User: This site mixes greasy side chains with polar groups and exposed backbone. How does a binder cover the former without leaving the latter short of hydrogen bonds? The target is a Chloroflexota protein with a mannosyl-glycoprotein endo-beta-N-acetylglucosamidase-like domain.

Target sequence: MIIIFGLIIAWWLTTTTTAAFPFAQSYSVLGKPTISADFINRVLAHYHSPAAGKGQALYDDGVKYGIDPVYALAFFMHESSFGTTGVATATHSLGNIRYSEGYQNYEGYRKYGTWEEGFKDWYWLISDQYVRQWGLTTVDQIIPVYAPSSDNNDVVAYIQAVKNAVDTWRGGTVEIS

Starting 78-residue minibinder: DELRKLLNGDLTPEEKLFAQSAIRIAEKHGNLEAAVEFIKRVLSGDEKSLREHFEDFLAPIKKKKKDDGDDDEFDFIK

Co-folded model of the target and the binder:
Amino acid sequence: MIIIFGLIIAWWLTTTTTAAFPFAQSYSVLGKPTISADFINRVLAHYHSPAAGKGQALYDDGVKYGIDPVYALAFFMHESSFGTTGVATATHSLGNIRYSEGYQNYEGYRKYGTWEEGFKDWYWLISDQYVRQWGLTTVDQIIPVYAPSSDNNDVVAYIQAVKNAVDTWRGGTVEIS
Amino acid sequence: DELRKLLNGDLTPEEKLFAQSAIRIAEKHGNLEAAVEFIKRVLSGDEKSLREHFEDFLAPIKKKKKDDGDDDEFDFIK
Repeated sequence: MIIIFGLIIAWWLTTTTTAAFPFAQSYSVLGKPTISADFINRVLAHYHSPAAGKGQALYDDGVKYGIDPVYALAFFMHESSFGTTGVATATHSLGNIRYSEGYQNYEGYRKYGTWEEGFKDWYWLISDQYVRQWGLTTVDQIIPVYAPSSDNNDVVAYIQAVKNAVDTWRGGTVEIS
Repeated sequence: DELRKLLNGDLTPEEKLFAQSAIRIAEKHGNLEAAVEFIKRVLSGDEKSLREHFEDFLAPIKKKKKDDGDDDEFDFIK
């Protein structure tokens, strides 16, 4: 009984003691697609992604895993500029997922045979590990763990970039300003 | 209360966000003590990175990989 009340109080205090920003739309990654496969292809083409043309696969995995593909797109843009930077062209991973047992290892990252395999594994990681097992659903909750500064990330900038990309693409604009 | 005091300690903005996610994970798995230990270790300023502290935090918390039948307890940050 007391433990239950302590959890509720801690939740409320955490929510109310952070900076007083307006009612937070949570930027939860869960949900039905808010962008189309065709729109995803336009974004990938605009940014010259080597995964251009794979928008339907990216969309379909979002539906399958219950993750809005606009978030996959936003993570992939920030992580690898849609595969135009870093190790992504060698790994076929737009999300730069760290190596773990059972994968090919390329410089500490998971390596896939195709872009589609990389998409599926990213959705699996988010939907199963972050959402189902850990209960982390919003970009504010996921990104600190996904891309900590100890891995040379700027966590606050990452969160803001993802939110900006999501808002921009949901508004129908391809180019992030 | 103890978590509240620790969150108001000398944490950077990133460390505070990470700690809040660790608390959420610990709550879901019924082990808030693991989150307390994580935050204390981060505040101690020792040599371990935030990633290494998080890995130590996850040891008592099981995770499930997508691999068929694989039951490794590795918790990874992307």

Model: The starting binder lays helix 2 along target residues including W134, L136, P144 and S149, with further contacts from helix 4 and the tail. All structures and binding outcomes here are computed, not measured. Each design is compared with the template, the best binder so far.

User: Does R24I+I25S+D70N hold onto the target as well as before?

Model: No, it is predicted to hold on far less well, with no reliable bound structure. In the template, helix 2's R24 hydrogen-bonds to the backbone of target G135, and I25 lies against target W134 and L136. Isoleucine cannot make that side-chain bond and serine covers little, so either loss could matter. Binder D70 has no lasting contact.

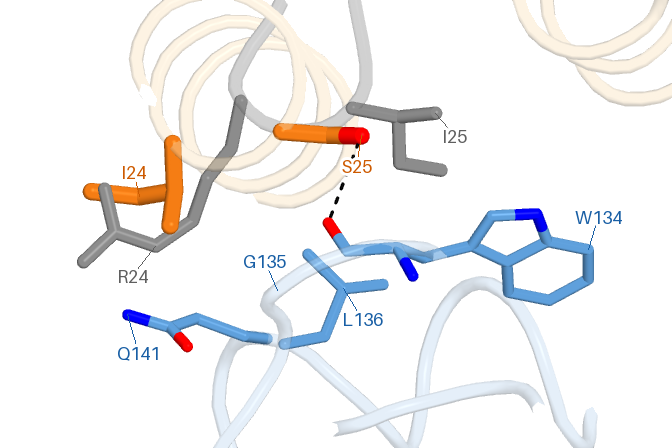
R24I+I25S near target W134, G135, L136 and Q141, with old side chains gray, new ones orange and target residues blue. The close-ups each come from a single predicted structure, whose polar contacts are dashed; only those that persist from model to model count as bonds in the text.

User: Is E14H+K28S+K64L a stronger binder?

Model: No, it is predicted to be weaker. On helix 2, H14 trades glutamate's hydrogen bonds with target S149 for one to the backbone of target P144. S28 only grazes target W134, where lysine spans Q133 to G135, and position 64 stays out of contact. The binder shifts and its R51 loses a salt bridge to target D151, so the cost may be shared.

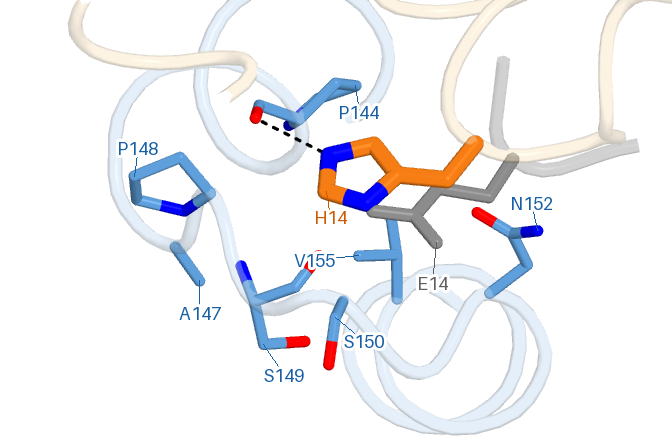
E14H near target P144, P148, S149 and V155.

User: Rate S21A+I25N+K63A as positive, negative or null for affinity.

Model: Strongly negative, most likely, with no dependable placement predicted. Alanine lacks the hydroxyl that lets binder S21 bond to the backbone of target Q141, and asparagine puts a polar amide where I25 covers target W134 and L136. Both are plausible causes; helix 4's K63 has no steady partner.

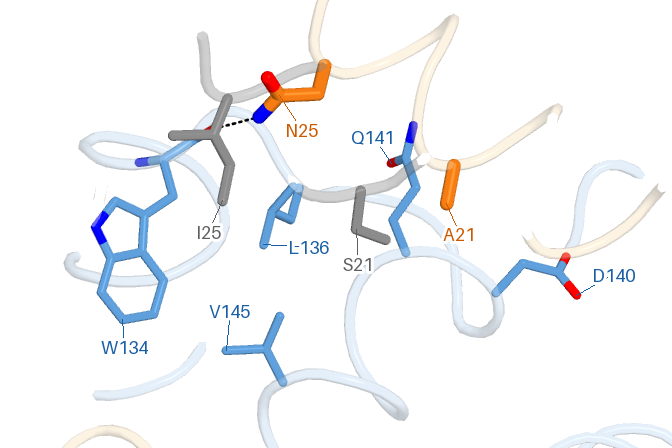
S21A+I25N near target W134, L136 and Q141.

User: In what direction, if any, would K64N+K66Y+D72R move binding?

Model: Predicted binding stays about where it is, although the pose moves. None of the three original side chains, in helix 4 and the tail, steadily touches the target, and the new Y66 merely brushes target R132 and Q133. The template stays.

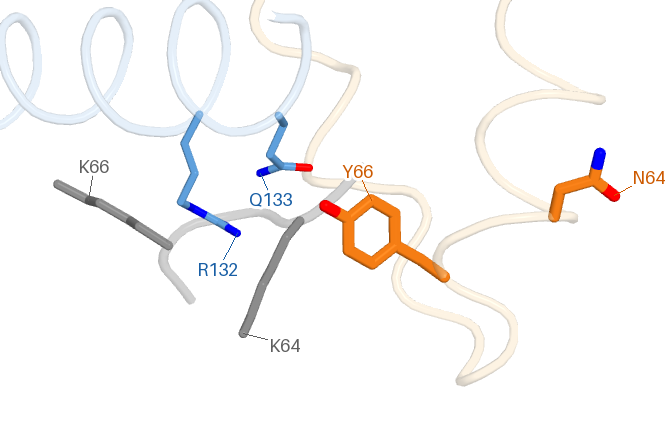
K66Y+K64N near target R132 and Q133, with the old binder laid onto the new pose.

User: How does K28D+H29T+R51Q alter recognition of the target?

Model: Modelled recognition worsens sharply, leaving no trustworthy pose. Binder K28 normally rests on target Q133 to G135, H29 bonds to the Q133 backbone, and helix 4's R51 pairs with target D151. Shorter side chains may not reach, and glutamine cannot form a salt bridge. Any relief from removing a positive charge near target R98 seems insufficient.

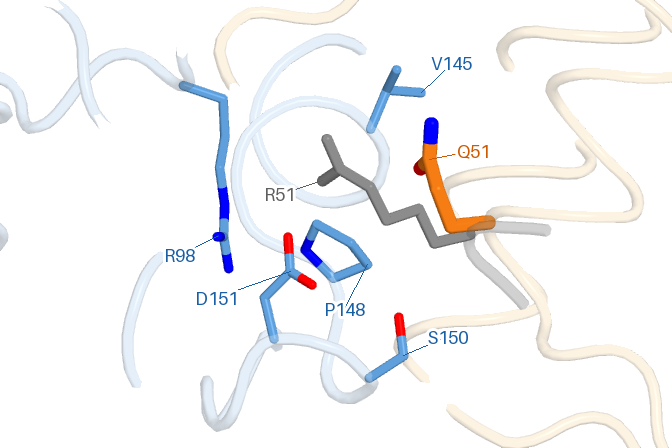
R51Q near target R98 and D151, with the variant laid onto the template's pose.

User: Characterise the effect of E14K+D67Q on binding.

Model: Very unfavourable, in the prediction. Binder K14 only skims target S149, N152 and N153, losing glutamate's hydrogen bonds. As the binder shifts, its R51 parts from target D151 and its F54 from target W134. Position 67 touches nothing steadily before or after, so the likelier cause is replacing a hydrogen-bond acceptor at 14 with a positive donor.

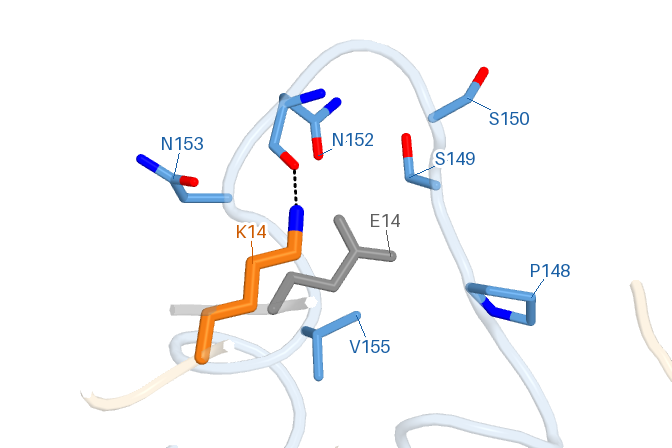
E14K near target S149, N152 and N153.

User: Does E14N+S21T keep its hold?

Model: No, its predicted hold is much poorer, and no convincing complex emerges. Asparagine shortens and neutralises the side chain facing target S149. Threonine keeps the hydroxyl at 21 but adds a branch that could crowd target L136 or Q141. The two effects cannot be separated.

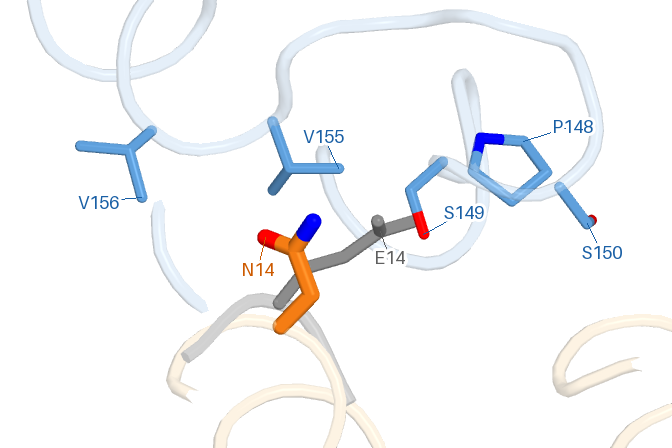
E14N near target S149 and V155.

User: Is I25A+D72S a stronger binder?

Model: No, it is predicted to be far weaker, with no settled pose. Binder D72 has no steady contact in this template and changes without evident cost in K64N+K66Y+D72R. That points to position 25, where alanine is probably too small to cover target W134 and L136.

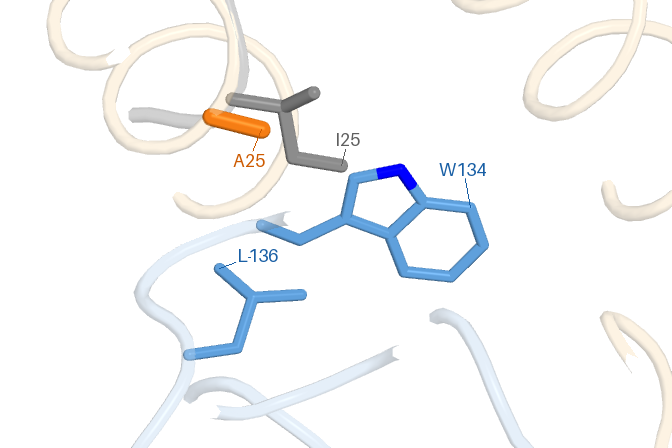
I25A near target W134 and L136.

User: Is R4L+K78W positive, negative or null for affinity?

Model: Decidedly negative, by prediction. The binder's last residue, K78, forms a salt bridge with target E79 and nestles against Y146 and A147. Tryptophan retains only the backbone hydrogen bond to target R98, suggesting that a large neutral ring fits poorly here. The pose also moves, with helix 1's previously unengaged position 4 now meeting target I8.

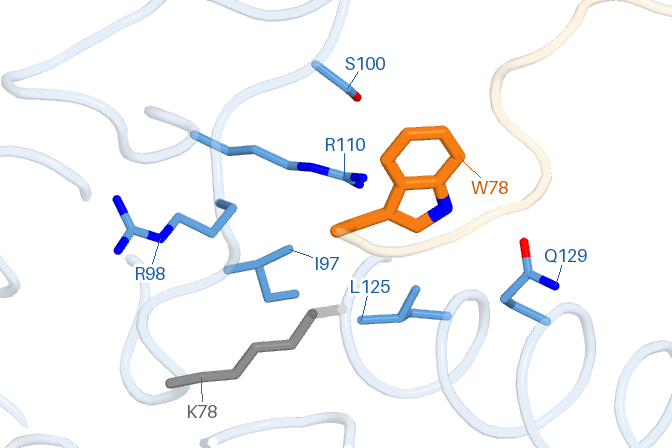
K78W near target I97, R98 and S100, with the old binder laid onto the new pose.

User: Which way would L58G+K78F move binding?

Model: Steeply downward, in the model, which finds no reliable placement. Glycine removes the binder leucine resting on target W134 and may loosen helix 4. Phenylalanine, meanwhile, cannot replace lysine's salt bridge to target E79. Either could contribute.

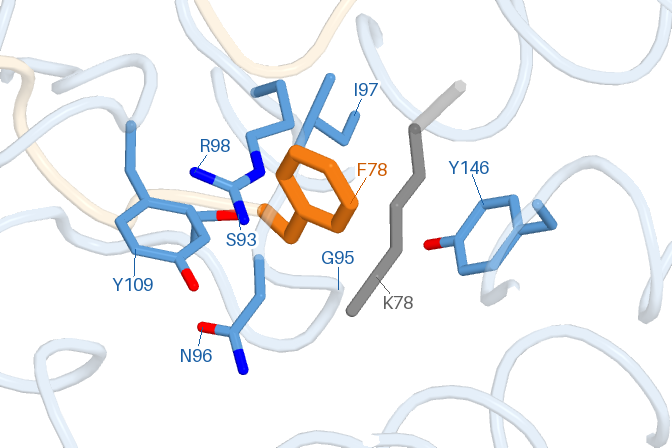
K78F near target N96, R98 and Y146, with the variant laid onto the template's pose.

User: How does S49T+I77V alter recognition?

Model: Predicted recognition improves, and this becomes the template. In the tail, I77 only grazes several target residues, including Y130 and Y146, whereas V77 settles against target P148. Loop position 49 goes from brushing target S150 to no steady contact. A better seated tail may explain the gain, though neither mutation is tested alone.

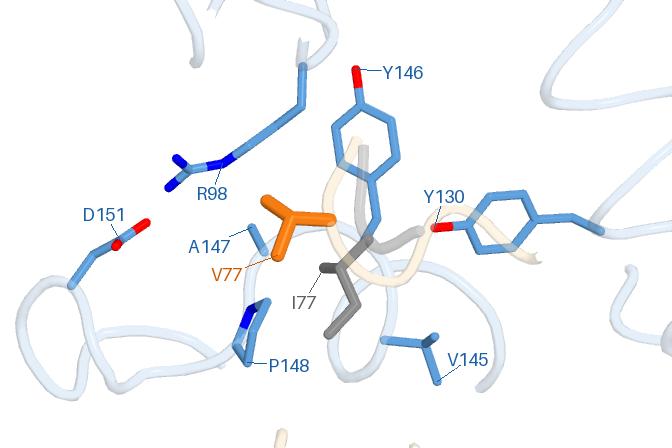
I77V near target Y130, Y146 and P148.

User: What is the effect of L17N+K78I?

Model: Highly unfavourable: predicted binding suffers and no credible pose remains. Helix 2's L17 covers target P144, a nonpolar ring that offers asparagine's amide little. Isoleucine at 78 gives up the charge that pairs with target E79 and has no polar side-chain group to offer instead.

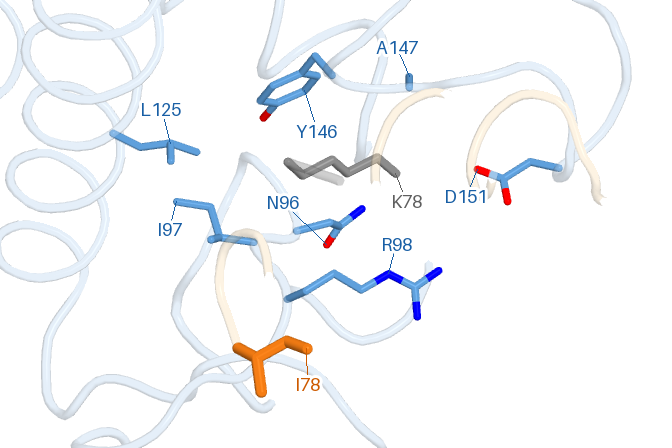
K78I near target N96, R98 and Y146, with the variant laid onto the template's pose.

User: Does E14D+F76Y hold on as well as before?

Model: Yes, it is predicted to hold on better, and both mutations carry forward. Tail residue Y76 lies against target W134, whereas phenylalanine hardly touches target Y130. Binder F18 also gains contact with target P148. D14 still meets target S149 and V155, but loses the hydrogen bonds and sits near the like-charged target D154, so the added packing is the likelier benefit.

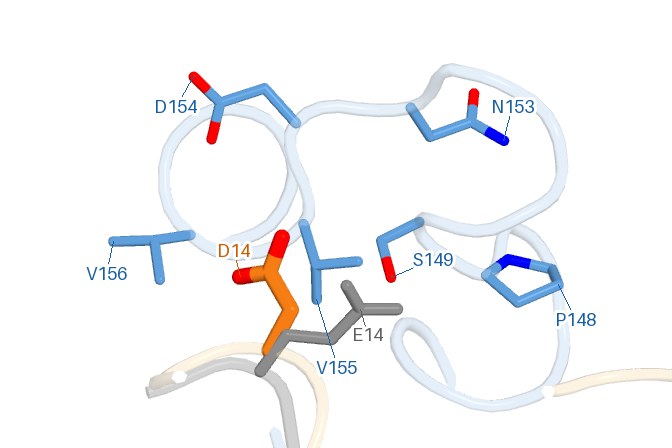
E14D near target S149, D154 and V155.

User: Is P13E+F18M+D67E a stronger binder?

Model: Yes, stronger by prediction, making it the template. On helix 2, E13 rests on target V156, which proline scarcely reaches, and M18 keeps phenylalanine's contacts with target P144, V145 and P148. E67 stays out of contact. Binder D14 now bonds to target S149, clear of D154, and binder K65 bonds to target Q133, though F54 leaves target W134. Flexible methionine may help the helix settle, but its share is unknown.

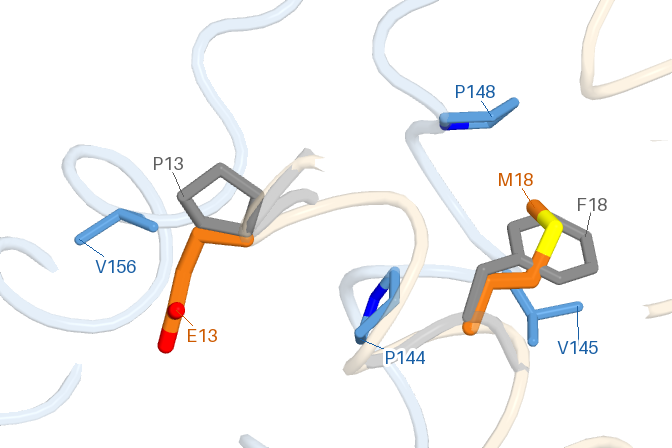
F18M+P13E near target P144, V145, P148 and V156.

User: How would you rate R24K+S44A+V77I for affinity?

Model: Null, most likely, in the prediction, so the template stays. K24 loses arginine's bond to target G135 but keeps contact with L136 and Q141. Position 77, now against target L125, adds R110 and moves its backbone bond from Y130 to Q129. Helix 3's position 44 makes no steady contact, while binder T49 and R51 lose some packing. Gains and losses may cancel.

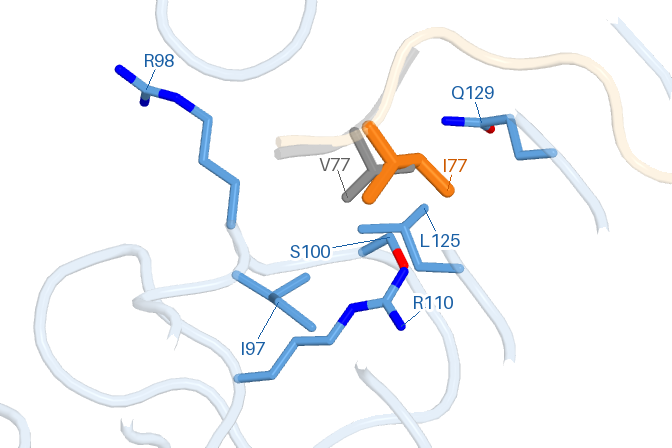
V77I near target R110, L125 and Q129.

User: Where does L17A+I25F+D72A take binding?

Model: Far downward, as computed, without a dependable pose. Alanine at 17 would cover less of target P144, and phenylalanine at 25 may be too bulky beside target W134 and L136. In this template binder D72 also forms a salt bridge with target R132, which alanine cannot keep.

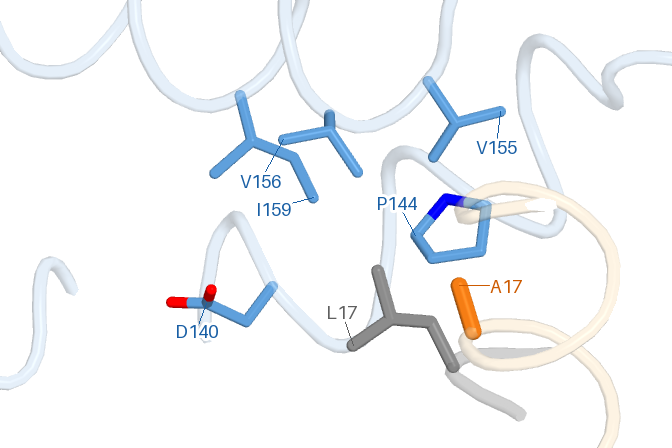
L17A near target P144, with the variant laid onto the template's pose.

User: How does Q20K+D75E+K78N alter recognition?

Model: Modelled recognition improves, and this becomes the template. N78 surrenders the salt bridge to target E79 but hydrogen-bonds to the backbone of target N96 and R98 and lies against I97 and Y146. Its own backbone bonds to target Y130 as binder V77 lets go. Position 75 keeps its backbone bond to target Q129, and 20 stays unengaged. A small amide plausibly suits this exposed backbone, though it is not tested alone.

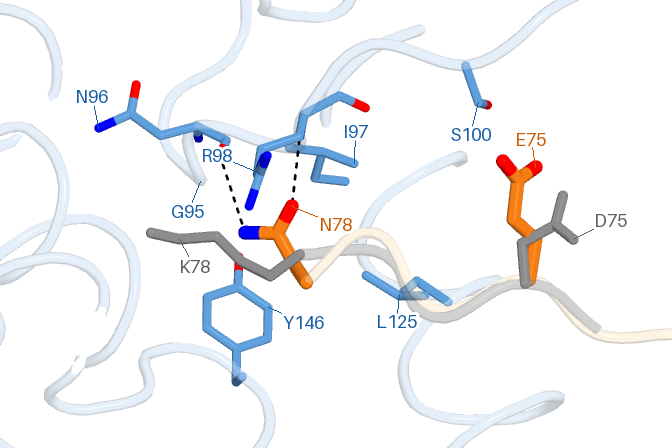
K78N+D75E near target N96, I97, R98 and Y146.

User: Which design is best overall?

Model: That last one, predicted to bind far better than the start, with a confidently modelled interface. It carries P13E+E14D+F18M+Q20K+S49T+D67E+D75E+F76Y+I77V+K78N.

Final sequence: DELRKLLNGDLTEDEKLMAKSAIRIAEKHGNLEAAVEFIKRVLSGDEKTLREHFEDFLAPIKKKKKEDGDDDEFEYVN

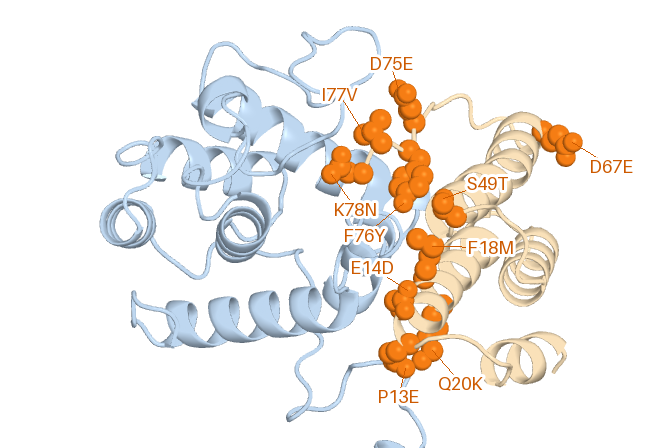
The final complex, with the target pale blue, the binder pale orange and side chains that differ from the start as orange spheres.

User: What does this target want from a binder?

Model: Since every design combines mutations, these preferences are inferences. On helix 2, the predictions favour nonpolar L17 and M18 over target P144, V145 and P148, and I25 against target W134 and L136. Around these they favour an acid at 14 facing target S149, serine at 21 bonding to target Q141, and a long basic residue at 24. Binder K28 and H29 meet target Q133, while helix 4 supplies R51 for target D151 and L58 for target W134.

In the tail, they favour D72 opposite target R132, aromatics at 74 and 76 against target W134, and a polar residue at 78, with asparagine in the best design.

They argue against lysine at 14, shrinking L17, making position 25 smaller, polar or aromatic, and putting a bulky hydrophobic side chain at 78.